Tuning a nanobody against a bacterial cupin protein

Target, a bacterial cupin domain-containing protein: MAINDPFFASGDRDWTDTDPGVKRRIMVWREDMMMVEVTFEKGASGTPHAHHHVQSTYVVEGAFEVTIDGVTQVVEKGGAFLVAPNLVHGVKALAAGHLIDAFSPMREDFL

Starting binder, a nanobody: EVQLVESGGGLVQAGGSLRLSCVASGILIDDSNLAWYRQPPGNERDWVATIYQDRAMYADSVKGRFTVSRDNAKNTLYLQMNSLEPEDTATYYCWDPDRIIWGQGTLVTVSS

Computed backbone of the complex, before any changes:
């Protein structure tokens, strides 16, 4: 598996449209971890899903209604949440927002 | 080339049932998140259901009426829609959120 450049600067990679109102950009990665940026329009939701990768997410901007394994809480700017492997989760942006997702191992399915 | 192709849409009376299919090519669906979305006329696309492995997830508006399933041997995702209502009228799309692949859509019209 190719190792990405250890450095990422804004503008190094274009945004990709994903779910309606949601954009994704892969930042840095290697086989054991990956960091991804995700932006949301107000009211936009990520598709509820699950994956074997453990995920830590930091809220850079906005406020998100986060559901993990049926439990819902609002996480705002400066807050974080963790999704253990294979737990169903989804997010809804209550305001226009920006997240950083870290996965371990890497999301090979994004490449 | 990876493709998702929906079929099975059509005209159905309220209270009726319909099964949609989404055939994948270029990927194996057995380890993918695959979802159904629908777009009512003049509206945005709304999430309907997701399947990952043996887990199914549903929007509140369709719980108990719709069932998502898959057949790995046929590389096909299904949406069984029962107790259809006029509000279910929409173009239904198959979606792989991880690989960012939309199908072309199949129209479902529910008449009163």
């Amino acid at each position: 598996m190719a190792i990405n450049d250890p450095f990422f600067a804004s503008g190094d990679r274009d945004w990709t449209d994903t779910d309606p109102g949601v954009k994704r950009r892969i930042m840095v990665w290697r086989e054991d971890m990956m960091m991804v940026e995700v932006t949301f329009e107000k009211g936009a939701s990520g598709t509820p899903h699950a994956h074997h990768h453990v995920q830590s997410t930091y809220v850079v901007e906005g406020a998100f209604e986060v559901t993990i394994d049926g439990v819902t809480q609002v996480v705002e700017k400066g807050g974080a949440f963790l999704v253990a492997p294979n737990l169903v989760h989804g997010v809804k942006a209550l305001a226009a927002g920006h997240l950083i997702d870290a996965f371990s191992p890497m999301r090979e399915d994004f490449l | 080339e990876v493709q998702l192709v929906e079929s099975g849409g059509g005209l159905v009376q309220a209270g009726g049932s319909l099964r949609l299919s989404c055939v994948a090519s270029g990927i194996l669906i057995d380890d993918s998140n695959l979802a159904w979305y629908r777009q009512p006329p003049g509206n945005e696309r709304d999430w309907v259901a997701t399947i990952y492995q043996d887990r199914a997830m549903y929007a509140d508006s369709v719980k108990g009426r719709f069932t998502v399933s898959r057949d790995n041997a046929k590389n096909t995702l299904y949406l069984q829609m029962n107790s259809l209502e006029p509000e279910d009228t929409a173009t239904y799309y198959c979606w792989d959120p991880d690989r960012i692949i939309w199908g072309q859509g199949t129209l479902v019209t529910v008449s009163s």

The site includes target strand residues Thr16 to Asp19 and Arg24, neighboring Pro20, the loop from Thr47 to His52, another loop from Asn86 to Val88, and Arg107 and Asp109. Each chain is numbered sequentially, not by an antibody scheme. Every structure here is computed, and every change in binding reflects a model's judgment of the interface rather than a measurement. All mutations are in the binder, and each variant is built on and compared with the running best, initially the starting design.

1. Pro97 in CDR3 rests against target Thr47. What does Pro97→Gly do? Prediction: The variant is predicted to bind worse and is set aside. Gly97 makes no lasting contact, and binder Trp95 loses its hydrogen bonds to target Asp19 and Thr47. Removing the side chain probably leaves the surface around Thr47 less well covered, even though binder Trp47 now touches it.

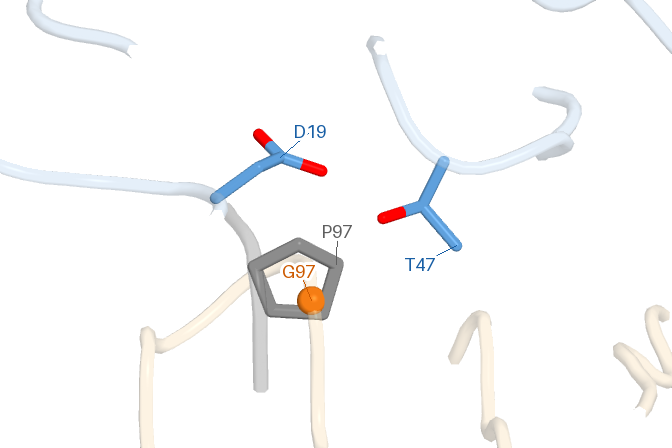
Pro97→Gly beside target Asp19 and Thr47, with the old side chain gray, the new one orange and target residues blue. The close-ups each come from a single predicted structure, whose polar contacts are dashed; the discussion ignores those that don't recur across predictions.

2. Tyr52 in CDR2 lies against target Ala50 and His51. How does Tyr52→Met fare? Prediction: The mutation is predicted to be neutral, and Tyr52 stays. Methionine settles against target His49 and Val88 instead, so one patch of packing seems to substitute for another.

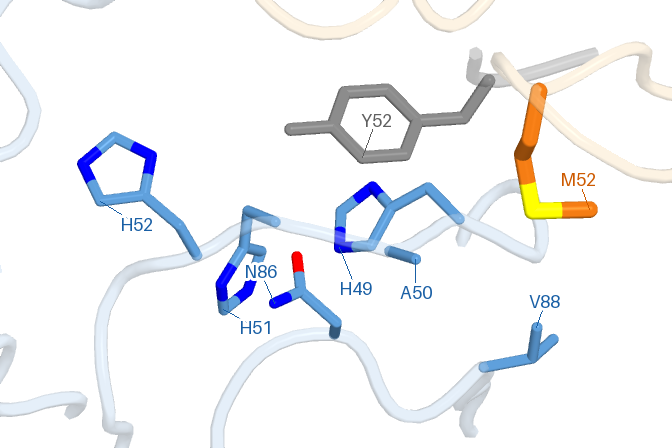
Tyr52→Met with target His49, Ala50, His51 and Val88.

3. Tyr52 contacts target Ala50 and His51, while Arg99 in CDR3 only grazes target Asp109. What comes of Tyr52→Phe + Arg99→Tyr? Prediction: The pair is computed to be unfavorable and is dropped. Phe52 keeps only Ala50, Tyr99 finds no steady partner, and the backbone of binder Asp98 loses its hydrogen bond to target Arg24. Losing a positive charge near Asp109 may matter, but neither mutation is tested alone.

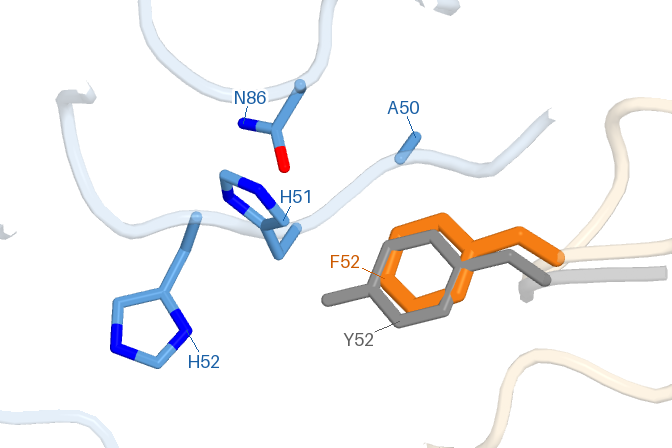
Tyr52→Phe with target Ala50, His51, His52 and Asn86.

4. Ile29 in CDR1 has no stable target contact, and Pro97 touches target Thr47. What follows from Ile29→Ser + Pro97→Ile? Prediction: The variant is predicted to bind better and becomes the running best. Ser29 stays off the target, while Ile97 and binder Trp47 both pack on Thr47. Hydrogen bonds from binder Trp95 and the Asp98 backbone disappear, so they appear dispensable. A branched hydrocarbon may suit the threonine's methyl group, though this variant cannot separate the two mutations.

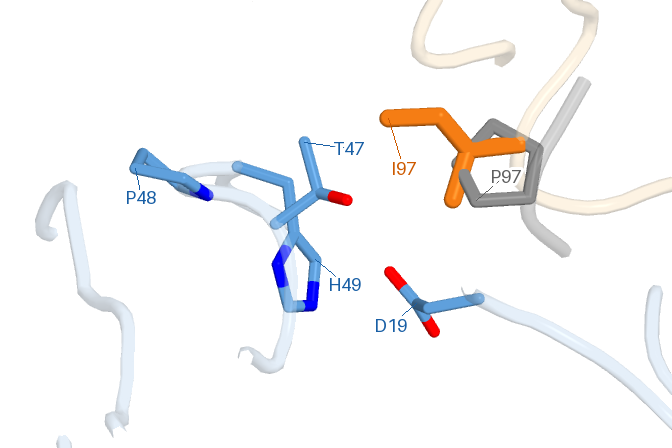
Pro97→Ile with target Asp19, Thr47, Pro48 and His49.

5. Ile100 in CDR3 now sits on target Thr18. Does moving the side chain's branch with Ile100→Leu matter? Prediction: The predicted effect is positive, and Leu100 joins the running best. It still touches Thr18, and binder Thr50 gains packing on target Pro48. Leucine branches farther from the backbone and may fit the strand more comfortably, though the contacts say little about why.

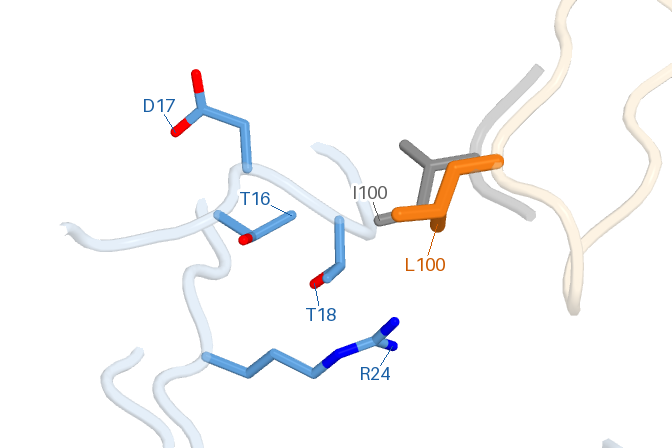
Ile100→Leu with target Thr16, Thr18 and Arg24.

6. Asp31 in CDR1 has no steady partner, while Asp98 in CDR3 forms a salt bridge with target Arg107 and lies near the like-charged target Asp109. What happens with Asp31→Thr + Asp98→Pro? Prediction: By the model, this variant is far less likely to bind, and it is discarded. Thr31 stays unengaged. Pro98 gives up the salt bridge, packs on target Asp109 and Phe110, and hydrogen-bonds to Arg24 through its backbone. Binder Thr50 and Met57 lose packing on target Pro48, so the rigid proline may shift the interface, but Thr31 could also contribute.

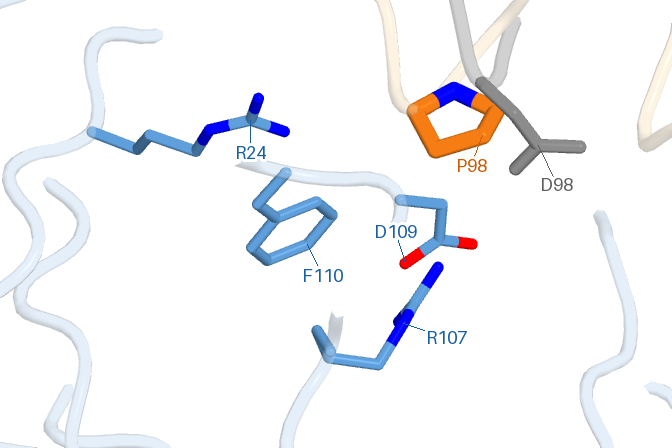
Asp98→Pro with target Arg24, Arg107, Asp109 and Phe110.

7. In the running best, Tyr52 touches target Ala50. What about Tyr52→Arg? Prediction: Computed binding is essentially unchanged, so tyrosine remains. Arg52 keeps Ala50 and adds a hydrogen bond to target Asn86, while binder Thr50 loses packing on target Pro48. The position seems to accept long side chains of quite different chemistry.

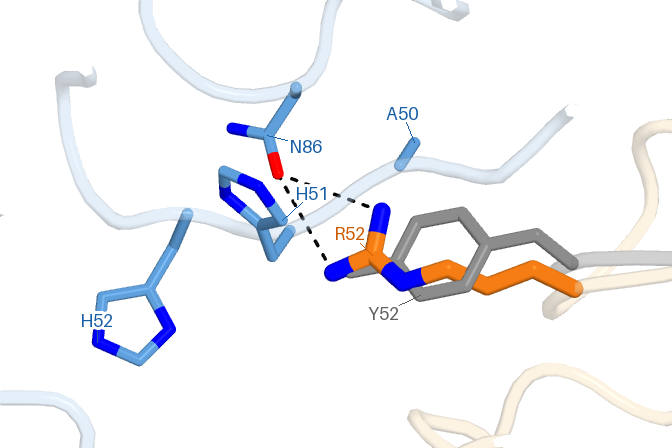
Tyr52→Arg with target Ala50, His51, His52 and Asn86.

8. Asp98 is attracted by target Arg107 and repelled by target Asp109. Where does Asp98→Asn leave the balance? Prediction: The mutation is computed to be favorable and enters the running best. The salt bridge goes, and Asn98 hydrogen-bonds to Asp109. An amide is about the size of a carboxylate but can donate a hydrogen bond, and turning repulsion into attraction apparently outweighs the lost bridge.

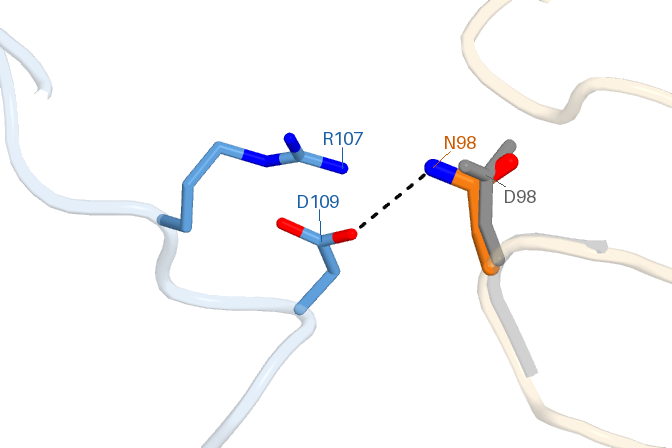
Asp98→Asn with target Arg107 and Asp109.

9. Leu100 packs against target Thr18. What is the effect of Leu100→Pro? Prediction: It is predicted to be strongly deleterious, and the model cannot place the binder with confidence. Proline has a short reach and restricts the backbone, either of which could disturb CDR3. Leu100 stays.

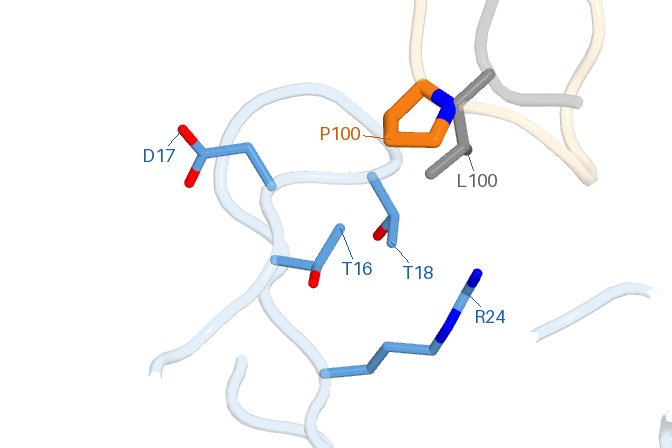
Leu100→Pro with target Thr16, Thr18 and Arg24.

10. Against that same target Thr18, how does Leu100→His compare? Prediction: The variant is predicted to bind much worse and is not kept. His100 still touches Thr18 and adds a hydrogen bond to target Arg24, while binder Tyr37 loses target Pro20. A flat, polar ring is probably a poor replacement for leucine here, even with an added bond.

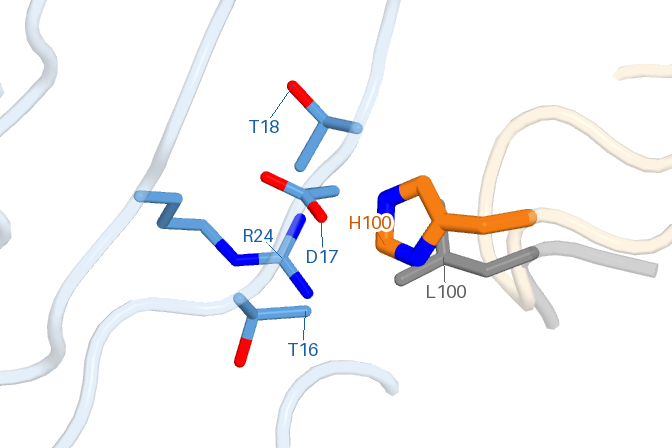
Leu100→His with target Thr16, Thr18 and Arg24.

11. What if Leu100→Ala shortens the side chain lying on target Thr18? Prediction: The predicted effect is strongly negative, so leucine is retained. Ala100 still reaches Thr18, and contacts appear elsewhere, including binder Tyr52 on target His51. The contacts alone do not explain the drop, but a methyl group presumably buries too little surface.

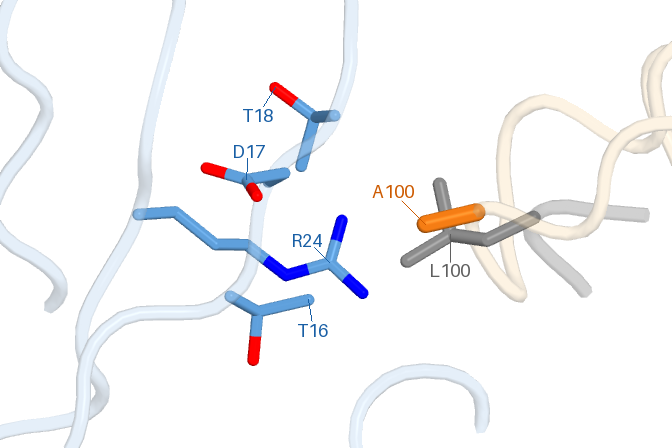
Leu100→Ala with target Thr16, Thr18 and Arg24.

12. Asn33 in CDR1 packs on target His49 and hydrogen-bonds to the Ala50 backbone, while Met57 in CDR2 covers target Pro48, His49 and Val88. What results from Asn33→Pro + Met57→Lys? Prediction: The pair is computed to be highly unfavorable and is dropped. No reliable pose emerges. Proline lacks asparagine's hydrogen-bonding amide, and lysine brings charge to a largely nonpolar patch, so either could be responsible.

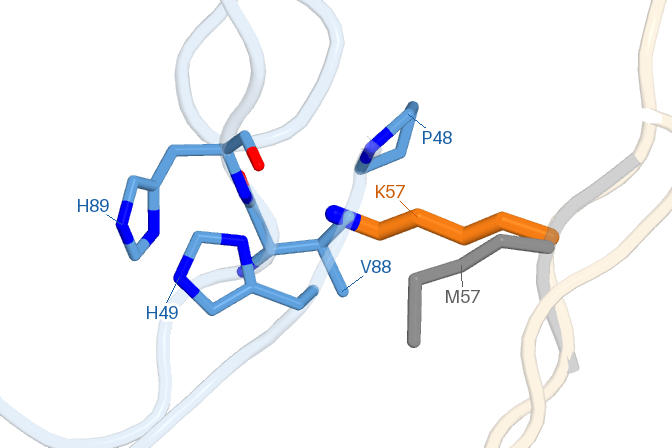
Met57→Lys, laid onto the earlier design's pose, with target Pro48, His49, Val88 and His89.

13. Met57 spans target Pro48, His49 and Val88. How does Met57→Leu play out? Prediction: The model rates this variant less likely to bind, and Met57 remains. Leu57 holds Pro48 and Val88 but loses His49. Nonpolar character seems insufficient without methionine's length and flexibility.

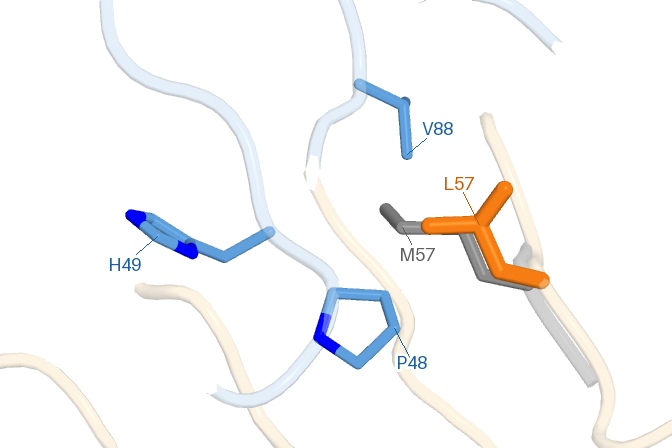
Met57→Leu with target Pro48, His49 and Val88.

14. Thr50 in CDR2 hydrogen-bonds to the backbone of target Pro48. What does Thr50→Arg bring? Prediction: The mutation is predicted to be severely deleterious and is left out. The binder's placement becomes uncertain. Threonine bonds to the loop at close range, and there is probably no room there for a long, charged side chain.

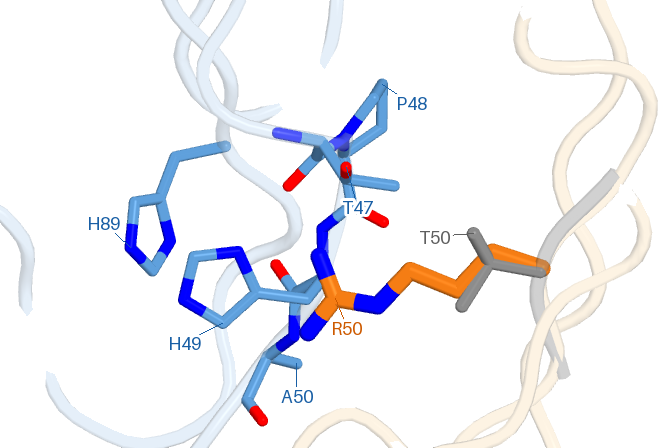
Thr50→Arg, laid onto the earlier design's pose, with target Thr47, Pro48, His49 and Ala50.

15. In CDR3, Trp95 lies over target Thr18 and Asp19, and Leu100 also touches Thr18. How does Trp95→Pro + Leu100→Phe turn out? Prediction: Predicted binding is far worse, and neither mutation is carried forward. Pro95 has no steady contact, and Phe100 takes over Thr18 and Asp19. Binder Thr50 loses its bond to target Pro48, and binder Ile97 leaves target Thr47. Removing the broad indole ring may unsettle the interface, though phenylalanine could share the blame.

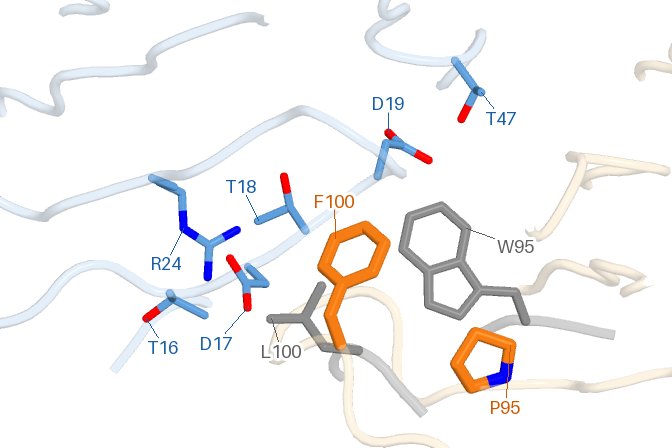
Trp95→Pro + Leu100→Phe with target Thr18, Asp19, Arg24 and Thr47.

16. Ile97 packs on target Thr47. What happens when Ile97→Pro restores the starting residue? Prediction: The reversal is computed to be strongly unfavorable, so Ile97 stays. Pro97 and binder Trp47 both lose touch with target Thr47, although binder Trp95 regains its hydrogen bonds to target Asp19 and Thr47. Packing here seems worth more than those bonds, which supports crediting isoleucine in variant 4.

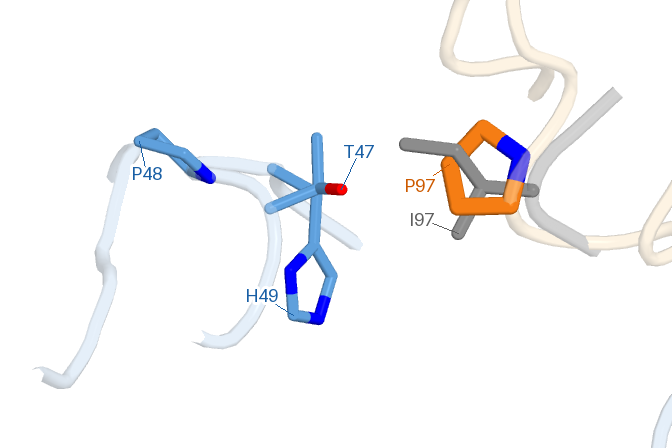
Ile97→Pro with target Thr47, Pro48 and His49.

17. Met57 covers target Pro48, His49 and Val88, and Asn98 bonds to target Asp109. What is the result of Met57→Asn + Asn98→Val? Prediction: The variant is much less likely to bind, by the model, and is set aside without a trustworthy pose. It puts a short polar group at a nonpolar patch and a hydrocarbon beside a carboxylate. Both are plausible mismatches, and their effects cannot be separated.

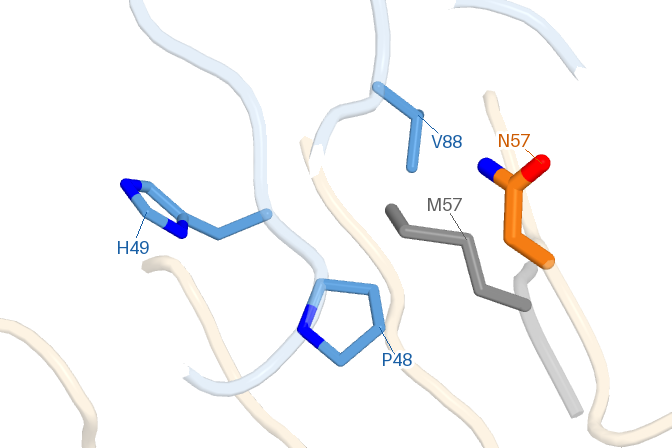
Met57→Asn with target Pro48, His49 and Val88.

The overall best is variant 8, which carries Ile29→Ser + Pro97→Ile + Asp98→Asn + Ile100→Leu. It is predicted to bind far better than the starting design, and its modelled interface is confident.

Final binder: EVQLVESGGGLVQAGGSLRLSCVASGILSDDSNLAWYRQPPGNERDWVATIYQDRAMYADSVKGRFTVSRDNAKNTLYLQMNSLEPEDTATYYCWDINRLIWGQGTLVTVSS

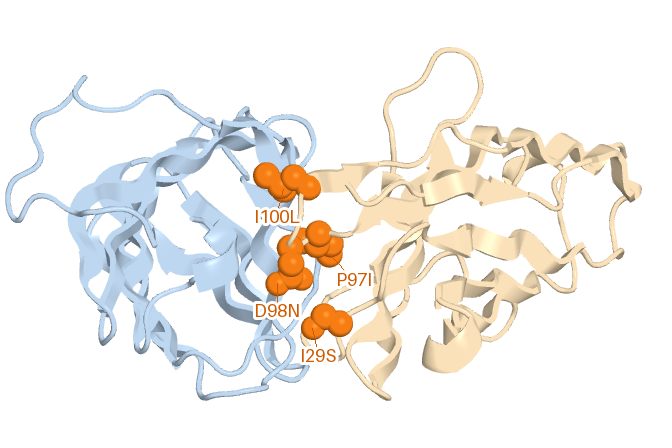
The final complex, with the target pale blue, the binder pale orange and side chains that differ from the start as orange spheres.

For this target, the predictions favor well-fitted nonpolar packing with a few precise hydrogen bonds. In the binder's CDR3, that means isoleucine at 97 against target Thr47, leucine at 100 against target Thr18, and a neutral hydrogen-bond donor, asparagine, at 98 facing target Asp109. In CDR2, they favor flexible methionine at 57 across target Pro48, His49 and Val88, and compact threonine at 50 bonding to the Pro48 backbone. Binder Trp95 and Asn33 also look worth keeping, though each is changed only alongside another mutation. Position 52 is more permissive, accepting tyrosine, methionine or arginine.

The predictions argue against glycine or proline at binder position 97, a negative charge at 98, a tiny, polar or backbone-restricting residue at 100, a shorter side chain at 57, and a long charged one at 50. An extra hydrogen bond is not in itself a gain, since the model repeatedly prefers the side chain that appears to fit the surface better.